Antibody side chains against the flagellar protein FlbD

A glutamate on a helix of the bacterial flagellar protein FlbD was the most distinctive residue of this site, its carboxylate cradled by a loop of the starting antibody Fv. The structures and outcomes described here were all computed predictions about the interface, and none was measured.

Target sequence: MIKLTKTDGRELLLNPDLIEIVEEAPDTHITLNNGHRYLVLESAMEIREKIIFFRAEIQQKISGVIPFSEPG

Starting antibody: VH: EVQLLESGGGLVQPGGSLRLSCAASGFTFNKYAMSWVRQAPGKGLEWVSTISPLGIVTYDAESVKGRFTISRDNSKNTLYLQMNSLRAEDTAVYYCAKGAPGTPLKRAGNLFDPWGQGTLVTVSS VL: QSALTQPRSVSGSPGQSVTISCTGTRSNIGYGNFVSWYQQHPGKAPKVIIYDVSKRPSGVPDRFSGSKSGNTASLTISGLQAEDEADYYCSAYAGSSVLFGGGTKVTVL

Here is the predicted structure of the unmutated complex.
């Protein structure tokens, strides 16, 4: 899960495997593969970075035989 | 305990360059956005630049855009500010500040905690 | 001069309340709930005391409170103590940048 902040300041945890499209026009819109859309404060590149970090953390825990644990 | 220690300040002539460093300890450095904020002597706070946890995204104040470059080396737990084409108005104490985990860069100033002690940069002829 | 306007100084006696205003525009203070307040004692680095308009970090006394109405945010210090004598800065988002107010000196009489 990655933590995102909506434009009203509320936080959500999003499963990045469900993301189909991220676009800025000019606010950042996330379209899920089920058609749901979210408007968030993170830029598209910030979301990309959060996904990279999330997957790197999973890879480290698998390689170290450590129970899954992800902050944030 | 979280610690941020700035270094690299000093006296420099207009047009010169300096590189500031901020050594970080007491937290997982690559999880946090980091920022530089400056304060001219006797003046208020001015945001300078912010960098994302992995360094992929940066934002700069208009007053320093094109002259200053924020960067980080996550293997050394160190934040940098390369300052080029320095001007008298860049004279300030430069603070390193830690952001909250998972906070969008647009909200970088929403929770700067903690701040370093600062390093003084003086730009004078 | 600063995009966020604060009074230069406010004062109060111990035990009283003081309020610091921070006025901006619809596009910064009036946009969302992204206002923060920082305290700075002389010779020291700033410290966050209020974030998200009204939230206190752990360790900040509940005599510090924040609010906003329209394009003006407010920091209130109730039960004023000598240690509250410091400079106070508001901050807000402005697109891809961070704005600070010009700062307010709080004097405890």
């Amino acid at each position: 899960m990655i933590k995102l902040t909506k434009t009203d300041g509320r936080e959500l945890l999003l499963n990045p495997d469900l993301i189909e499209i991220v676009e800025e026009a000019p606010d950042t819109h996330i379209t899920l593969n089920n058609g749901h859309r979210y408007l968030v404060l993170e830029s598209a590149m910030e979301i990309r970075e959060k996904i990279i970090f999330f997957r790197a953390e999973i890879q480290q825990k698998i390689s170290g035989v450590i129970p899954f644990s992800e902050p944030g | 305990e979280v610690q941020l220690l700035e270094s690299g300040g000093g006296l420099v002539q207009p047009g010169g360059s300096l590189r500031l460093s901020c050594a970080a300890s007491g937290f997982t450095f690559n999880k946090y956005a980091m920022s530089w904020v400056r304060q001219a002597p006797g003046k208020g706070l001015e945001w300078v630049s912010t960098i994302s946890p992995l360094g992929i995204v940066t934002y700069d104040a208009e007053s320093v855009k094109g002259r200053f470059t924020i960067s980080r080396d996550n293997s050394k737990n160190t934040l940098y500010l390369q300052m080029n084409s320095l001007r008298a108005e860049d004279t300030a104490v430069y603070y390193c500040a830690k952001g909250a985990p998972g906070t969008p860069l647009k909200r970088a100033g929403n929770l700067f905690d903690p701040w370093g002690q600062g390093t003084l940069v003086t730009v004078s002829s | 001069q600063s995009a966020l306007t604060q009074p230069r100084s406010v004062s109060g006696s111990p035990g009283q309340s003081v309020t610091i205003s921070c006025t901006g525009t619809r596009s910064n203070i009036g946009y969302g709930n992204f206002v923060s307040w920082y305290q700075q004692h002389p010779g020291k680095a700033p410290k966050v005391i209020i974030y998200d308009v009204s939230k206190r970090p752990s360790g900040v006394p509940d005599r510090f409170s924040g609010s906003k109405s329209g394009n003006t945010a407010s920091l209130t210090i109730s039960g004023l103590q000598a240690e509250d004598e410091a400079d106070y800065y508001c901050s807000a988002y402005a697109g891809s940048s961070v704005l600070f107010g010009g700062g307010t000196k709080v004097t405890v009489l």

With each chain numbered sequentially, that glutamate was the target's Glu49. It hydrogen-bonded to heavy-chain Ser52 and the backbone of Leu54, Gly55 and Ile56, all in CDR-H2. CDR-H3 reached the target's Glu46, Lys50 and Leu41, while CDR-H1 met Phe53. This design was the first lead, and each mutant was built on the current lead and compared with it.

The mutant with heavy-chain tyrosine in place of Leu54, glycine in place of Ile56 and isoleucine in place of Val57 was predicted to lose affinity. Leu54 had rested against the target's Glu49, Ile52 and Phe53, Ile56 against Glu49, and Val57 against Met45 and Glu46. No reliable pose emerged, so the new contacts were unknown, but glycine may have loosened the loop around the carboxylate.

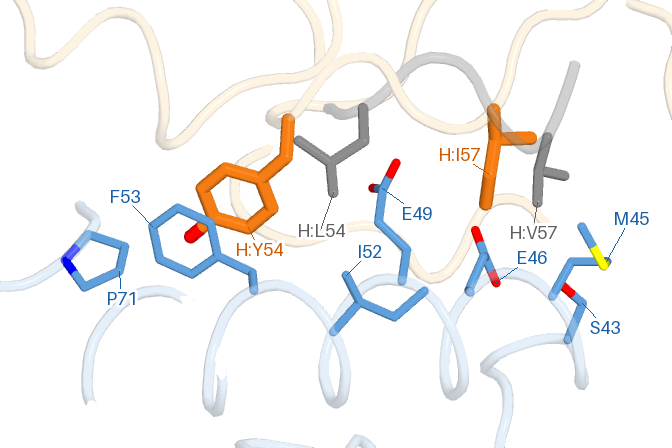
Heavy-chain Tyr54 and Ile57 near target Met45, Glu49 and Phe53, with old side chains gray, new ones orange and target residues blue. In every panel, a dashed line is a polar contact in that particular model; a bond that most other predictions lack is treated as absent in the text.

Heavy-chain methionine in place of Leu54, asparagine in place of Gly55 and alanine in place of Leu105 were expected to give much weaker binding than the current lead. The backbone at 54 and 55 had bonded to the target's Glu49, and Leu105 had bonded to and leaned on Glu46. The mutant could not be placed confidently. Glycine permits turns that most residues strain to make, and alanine offers little packing surface, so either swap could have mattered.

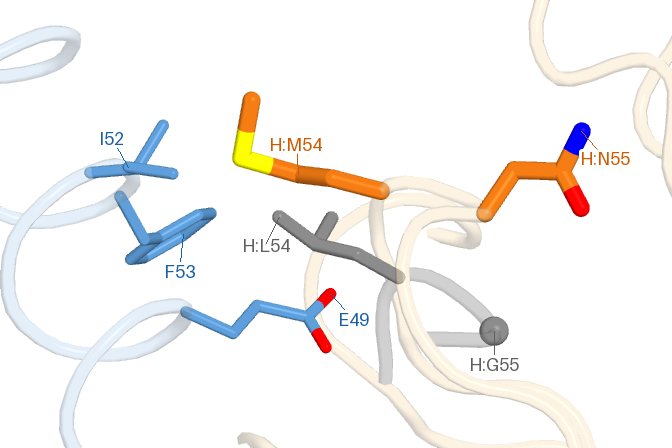
Heavy-chain Met54 and Asn55 beside target Glu49, Ile52 and Phe53.

With heavy-chain tyrosine in place of Leu54, asparagine in place of Val57 and tyrosine in place of Leu105, predicted binding went down sharply. The original aliphatic side chains had fitted along the target's helix from Met45 to Phe53. Rigid rings and a polar amide plausibly fitted less well, though the pose was too uncertain to show it.

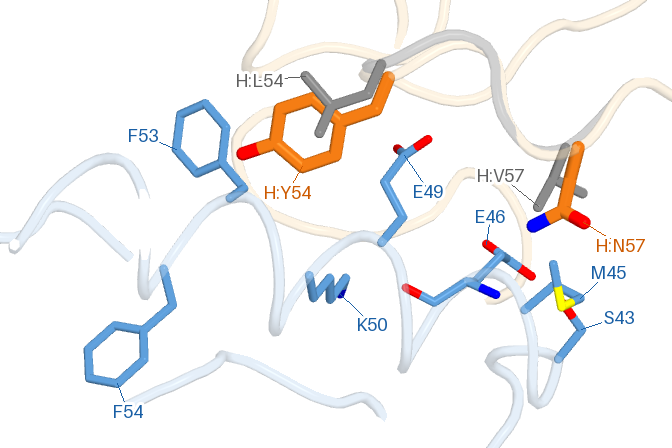
Heavy-chain Tyr54 and Asn57, laid onto the earlier pose, near target Met45, Glu49 and Phe53.

The mutant carrying heavy-chain alanine in place of Asn30 and phenylalanine in place of Leu54, with light-chain tryptophan in place of Phe34, lost predicted affinity. Asn30 had only grazed the target's Phe53, whereas Phe34 had lain against Gly9 and Leu41. No dependable pose resulted. Larger rings at 54 and 34 may have crowded surfaces that were already in contact.

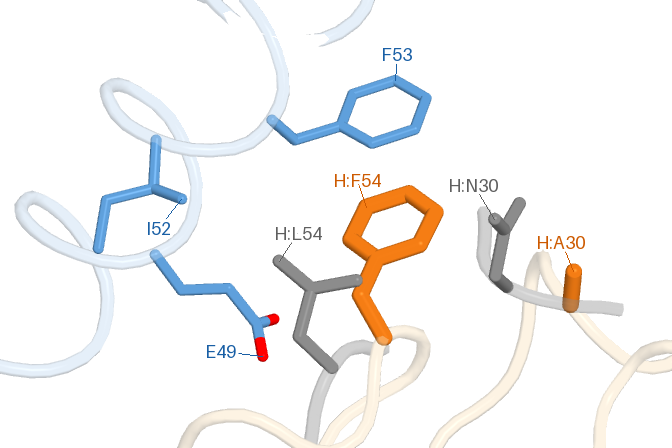
Heavy-chain Phe54 and Ala30 with target Glu49, Ile52 and Phe53.

Heavy-chain threonine in place of Lys31, tryptophan in place of Pro101 and serine in place of Thr103 were expected to give binding on par with the current lead. Thr31 packed against the target's Phe53 as lysine had. Where proline had just brushed the target's Lys3, Trp101 lay against it and made a backbone hydrogen bond, while position 103 stayed clear of the target. The added contact brought no net gain, and the lead was kept.

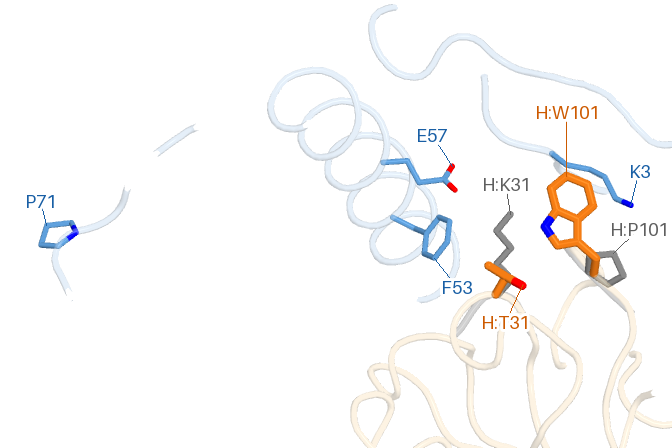
Heavy-chain Thr31 and Trp101 with target Lys3, Phe53 and Glu57.

For heavy-chain lysine in place of Tyr59 and leucine in place of Gly102, with light-chain methionine in place of Phe34, predicted binding fell steeply. Gly102 had made a backbone hydrogen bond to the target's Lys50, and Tyr59 had skimmed Ser43 and Glu46. The complex was poorly defined. A side chain at 102 may have disturbed the close approach of CDR-H3, and methionine lacked the flat face Phe34 had offered the target's Leu41.

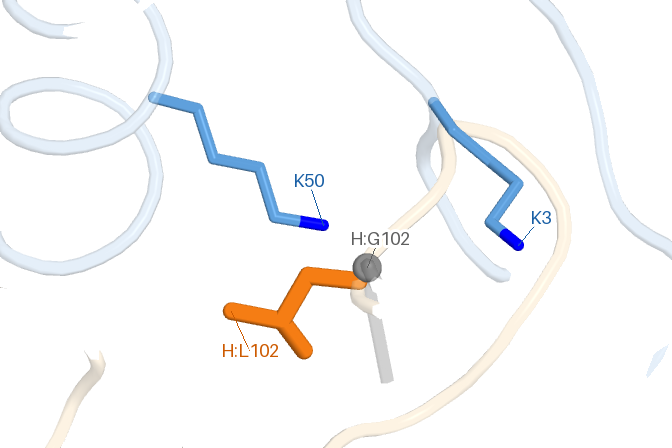
Heavy-chain Leu102, laid onto the earlier pose, near target Lys3 and Lys50.

The mutant with heavy-chain tyrosine in place of Lys31 and leucine in place of Ile56, plus light-chain arginine in place of Tyr31, was predicted to gain a great deal of affinity. Heavy-chain Tyr31 kept the packing on the target's Phe53 and added a hydrogen bond to Glu57, a pairing well suited to a ring tipped with a hydroxyl. Leu56 still lay against the target's Glu49, though without the backbone bond in this model. Light-chain Arg31 made no lasting contact where tyrosine had brushed the target's Thr7 and Leu41. The new bond was a plausible cause, but no swap was tested alone. All three were carried forward in the new lead.

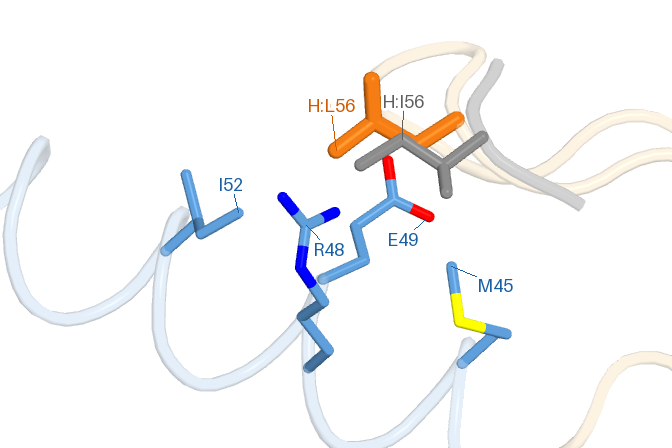
Heavy-chain Leu56 among target Met45, Arg48, Glu49 and Ile52.

Heavy-chain valine in place of Leu54 and valine in place of Gly102, with light-chain phenylalanine in place of Tyr93, were expected to bind far more weakly than the current lead. Tyr93 had hardly reached the target's Leu41, but the other positions had supplied backbone bonds to Glu49 and Lys50. Valine branches close to the backbone and may have distorted either loop, although no trustworthy pose confirmed this.

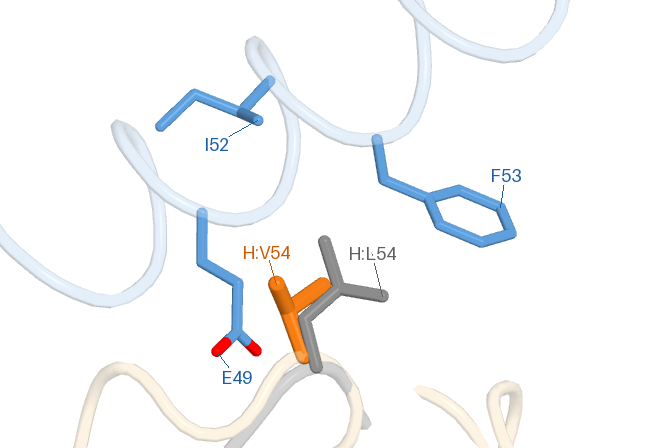
Heavy-chain Val54 facing target Glu49, Ile52 and Phe53.

With heavy-chain valine in place of Pro101, serine in place of Pro104 and glycine in place of Leu105, predicted binding dropped heavily. In the lead, Pro101 had a backbone bond to the target's Lys3, Pro104 nestled against Thr5, Leu41 and Glu42, and Leu105 held Glu46. The mutant found no convincing pose. Losing prolines and adding glycine probably left CDR-H3 floppier, with less nonpolar surface to bury.

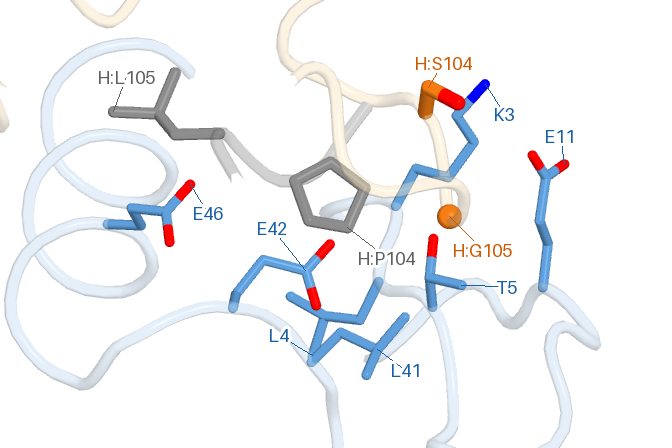
Heavy-chain Ser104 and Gly105, laid onto the earlier pose, near target Thr5, Leu41, Glu42 and Glu46.

The mutant bearing heavy-chain phenylalanine in place of Ser52, tyrosine in place of Leu56 and lysine in place of Leu105 suffered a large predicted loss of affinity. Phenylalanine had no hydroxyl to replace the serine's bond to the target's Glu49, and tyrosine added bulk beside it. Lysine might have seemed a natural partner for the target's Glu46, but the unresolved pose gave no evidence of a salt bridge.

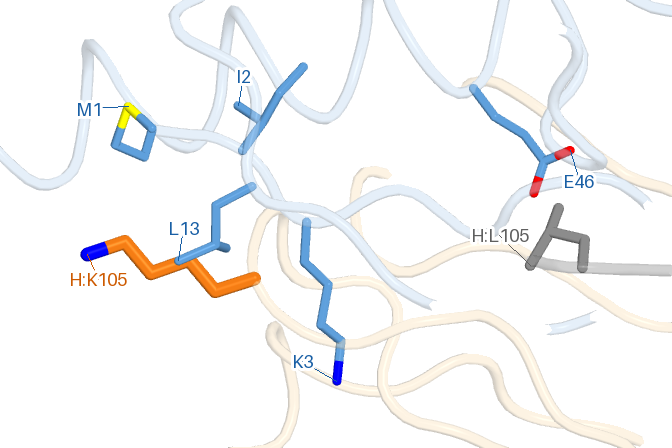
Heavy-chain Lys105, laid onto the earlier pose, with target Lys3, Leu13 and Glu46.

Heavy-chain tyrosine in place of Leu56, alanine in place of Val57 and tyrosine in place of Leu105 were expected to leave binding much weaker than in the current lead. The old side chains had covered the target's Glu49, Met45 and Glu46, and the new ones could not be located reliably. Even a glutamate has a nonpolar stem, which leucine perhaps covered better than tyrosine could.

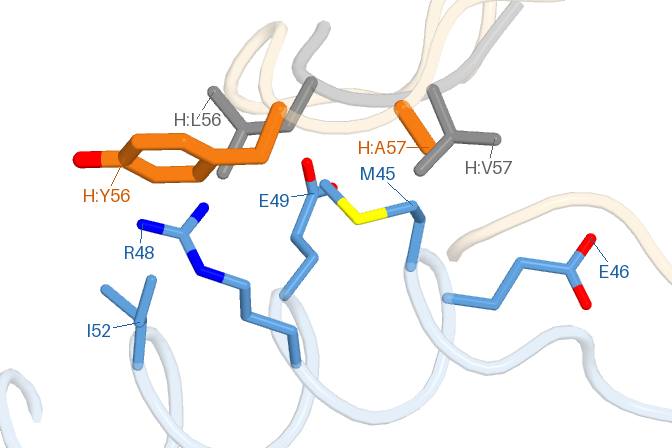
Heavy-chain Tyr56 and Ala57 near target Met45, Glu46 and Glu49.

For heavy-chain phenylalanine in place of Leu56, glutamine in place of Val57 and glutamate in place of Arg107, predicted binding went far down. Arg107 had packed against the target's Leu41. No firm pose replaced the old one, but the swaps reshaped the CDR-H2 surface and brought negative charge toward a site rich in glutamates, either of which could have been costly.

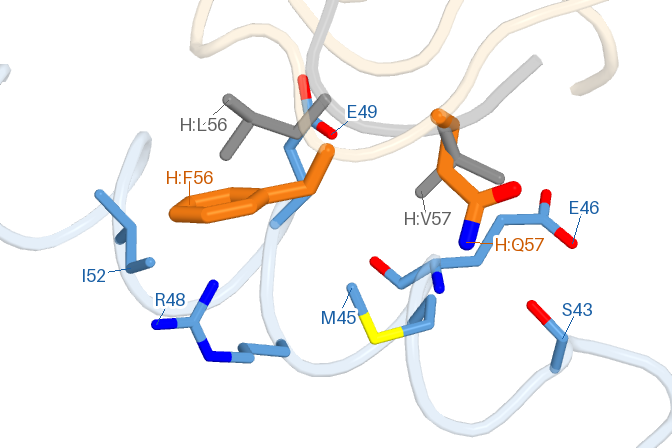
Heavy-chain Phe56 and Gln57 near target Met45, Glu46 and Glu49.

The mutant with heavy-chain phenylalanine in place of Tyr32 and alanine in place of Arg107, plus light-chain proline in place of Val98, was predicted to gain affinity. None of the new residues touched the target steadily, and the arginine's contact with Leu41 disappeared. Elsewhere, light-chain Asn33 gained a hydrogen bond to the backbone of the target's Asp8, and light-chain Phe34 now lay against Thr5 as well as Leu41. Removing the long arginine may have let CDR-L1 settle closer, though the other swaps could have contributed. This mutant became the current lead, retaining all three.

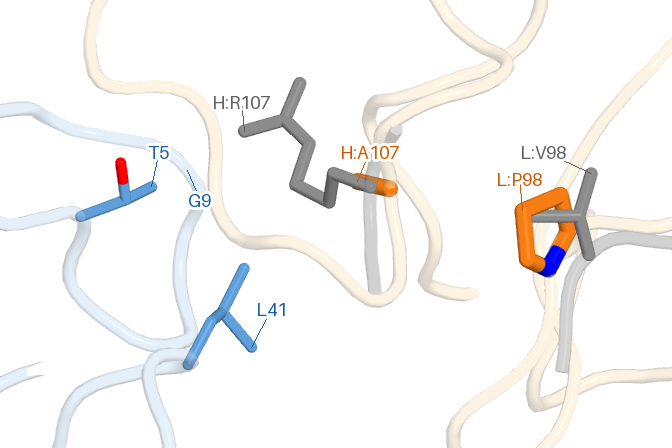
Heavy-chain Ala107 and light-chain Pro98 with target Thr5, Gly9 and Leu41.

Heavy-chain serine in place of Pro53, proline in place of Leu54 and isoleucine in place of Leu56 were expected to bind much more weakly than the current lead. Pro53 had scarcely met the target's Glu49, but in this lead both leucines bonded to it through their backbones. The pose became uncertain. Proline has no amide hydrogen to donate, making it a likelier culprit than the isoleucine, which the starting design had accommodated.

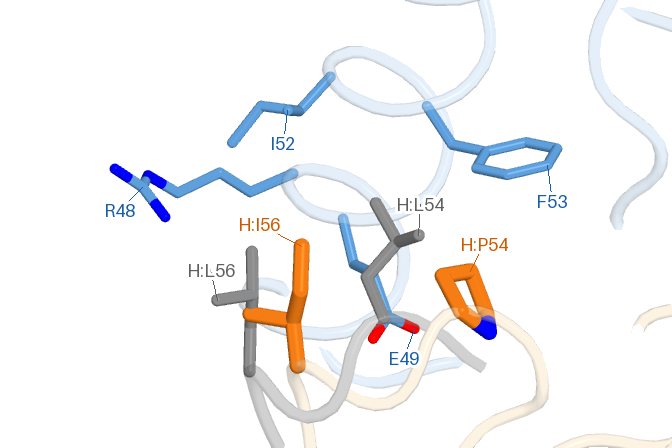
Heavy-chain Pro54 and Ile56 around target Glu49, Ile52 and Phe53.

With heavy-chain tryptophan in place of Leu56, tryptophan in place of Val57 and threonine in place of Pro101, predicted binding fell greatly. Pro101 had been only lightly touching the target's Lys3, while Leu56 and Val57 had sat snugly on Glu49, Met45 and Glu46. Adjacent indoles may have been too bulky for that helix face, though no credible pose was obtained.

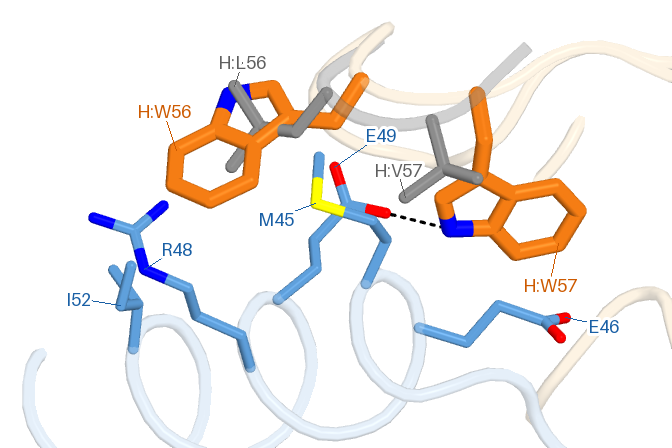
Heavy-chain Trp56 and Trp57 near target Met45, Glu46 and Glu49.

The mutant with heavy-chain tryptophan in place of Asn30, asparagine in place of Val57 and glutamate in place of Gly102 was predicted to lose much of its affinity. Trp30 spread across the target's Phe53, Ala56, Glu57, Gln60 and Pro67. Asn57 traded packing for hydrogen bonds to the target's Glu49 and Met45 backbone, and Glu102 kept the Lys50 bond while leaning on Lys3. However, the pose shifted, breaking the bonds from heavy-chain Leu56 to Glu49, heavy-chain Tyr59 to Ser43 and light-chain Asn33 to Asp8. The new contacts apparently did not repay that disruption.

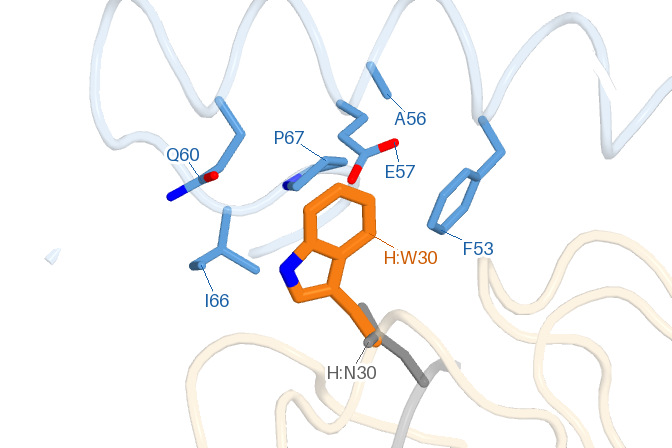
Heavy-chain Trp30 with target Phe53, Ala56, Glu57, Gln60 and Pro67.

The best design overall carried heavy-chain Tyr31, Phe32, Leu56 and Ala107 with light-chain Arg31 and Pro98. Its predicted binding was far better than at the start, and its modelled interface was moderately confident.

Final antibody: VH: EVQLLESGGGLVQPGGSLRLSCAASGFTFNYFAMSWVRQAPGKGLEWVSTISPLGLVTYDAESVKGRFTISRDNSKNTLYLQMNSLRAEDTAVYYCAKGAPGTPLKAAGNLFDPWGQGTLVTVSS VL: QSALTQPRSVSGSPGQSVTISCTGTRSNIGRGNFVSWYQQHPGKAPKVIIYDVSKRPSGVPDRFSGSKSGNTASLTISGLQAEDEADYYCSAYAGSSPLFGGGTKVTVL

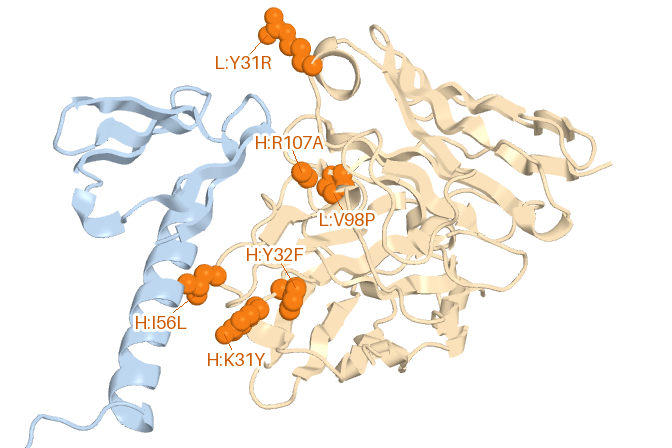
The whole final complex, with the target pale blue, the antibody pale orange and side chains differing from the start as orange spheres.

The predictions favored a binder that cradled the target's Glu49 with heavy-chain Ser52 and the CDR-H2 backbone, flanked by modest aliphatic side chains: Leu54, Leu56 and Val57. They favored heavy-chain Tyr31 across the target's Phe53 and Glu57, and a CDR-H3 with Gly102 at Lys50, Pro104 at Leu41 and Leu105 at Glu46. Heavy-chain Tyr59 bonded to the target's Ser43, while light-chain Asn33 and Phe34 secured the edge formed by Asp8, Thr5 and Leu41, with a small residue at heavy-chain 107.

Because swaps always came in groups, the cautions were inferences. The predictions disfavored heavy-chain aromatics at 52, 54, 56, 57 and 105, proline at 54, glutamate at 107, every replacement tried for Gly102, and extra contacts that came at the cost of the established pose.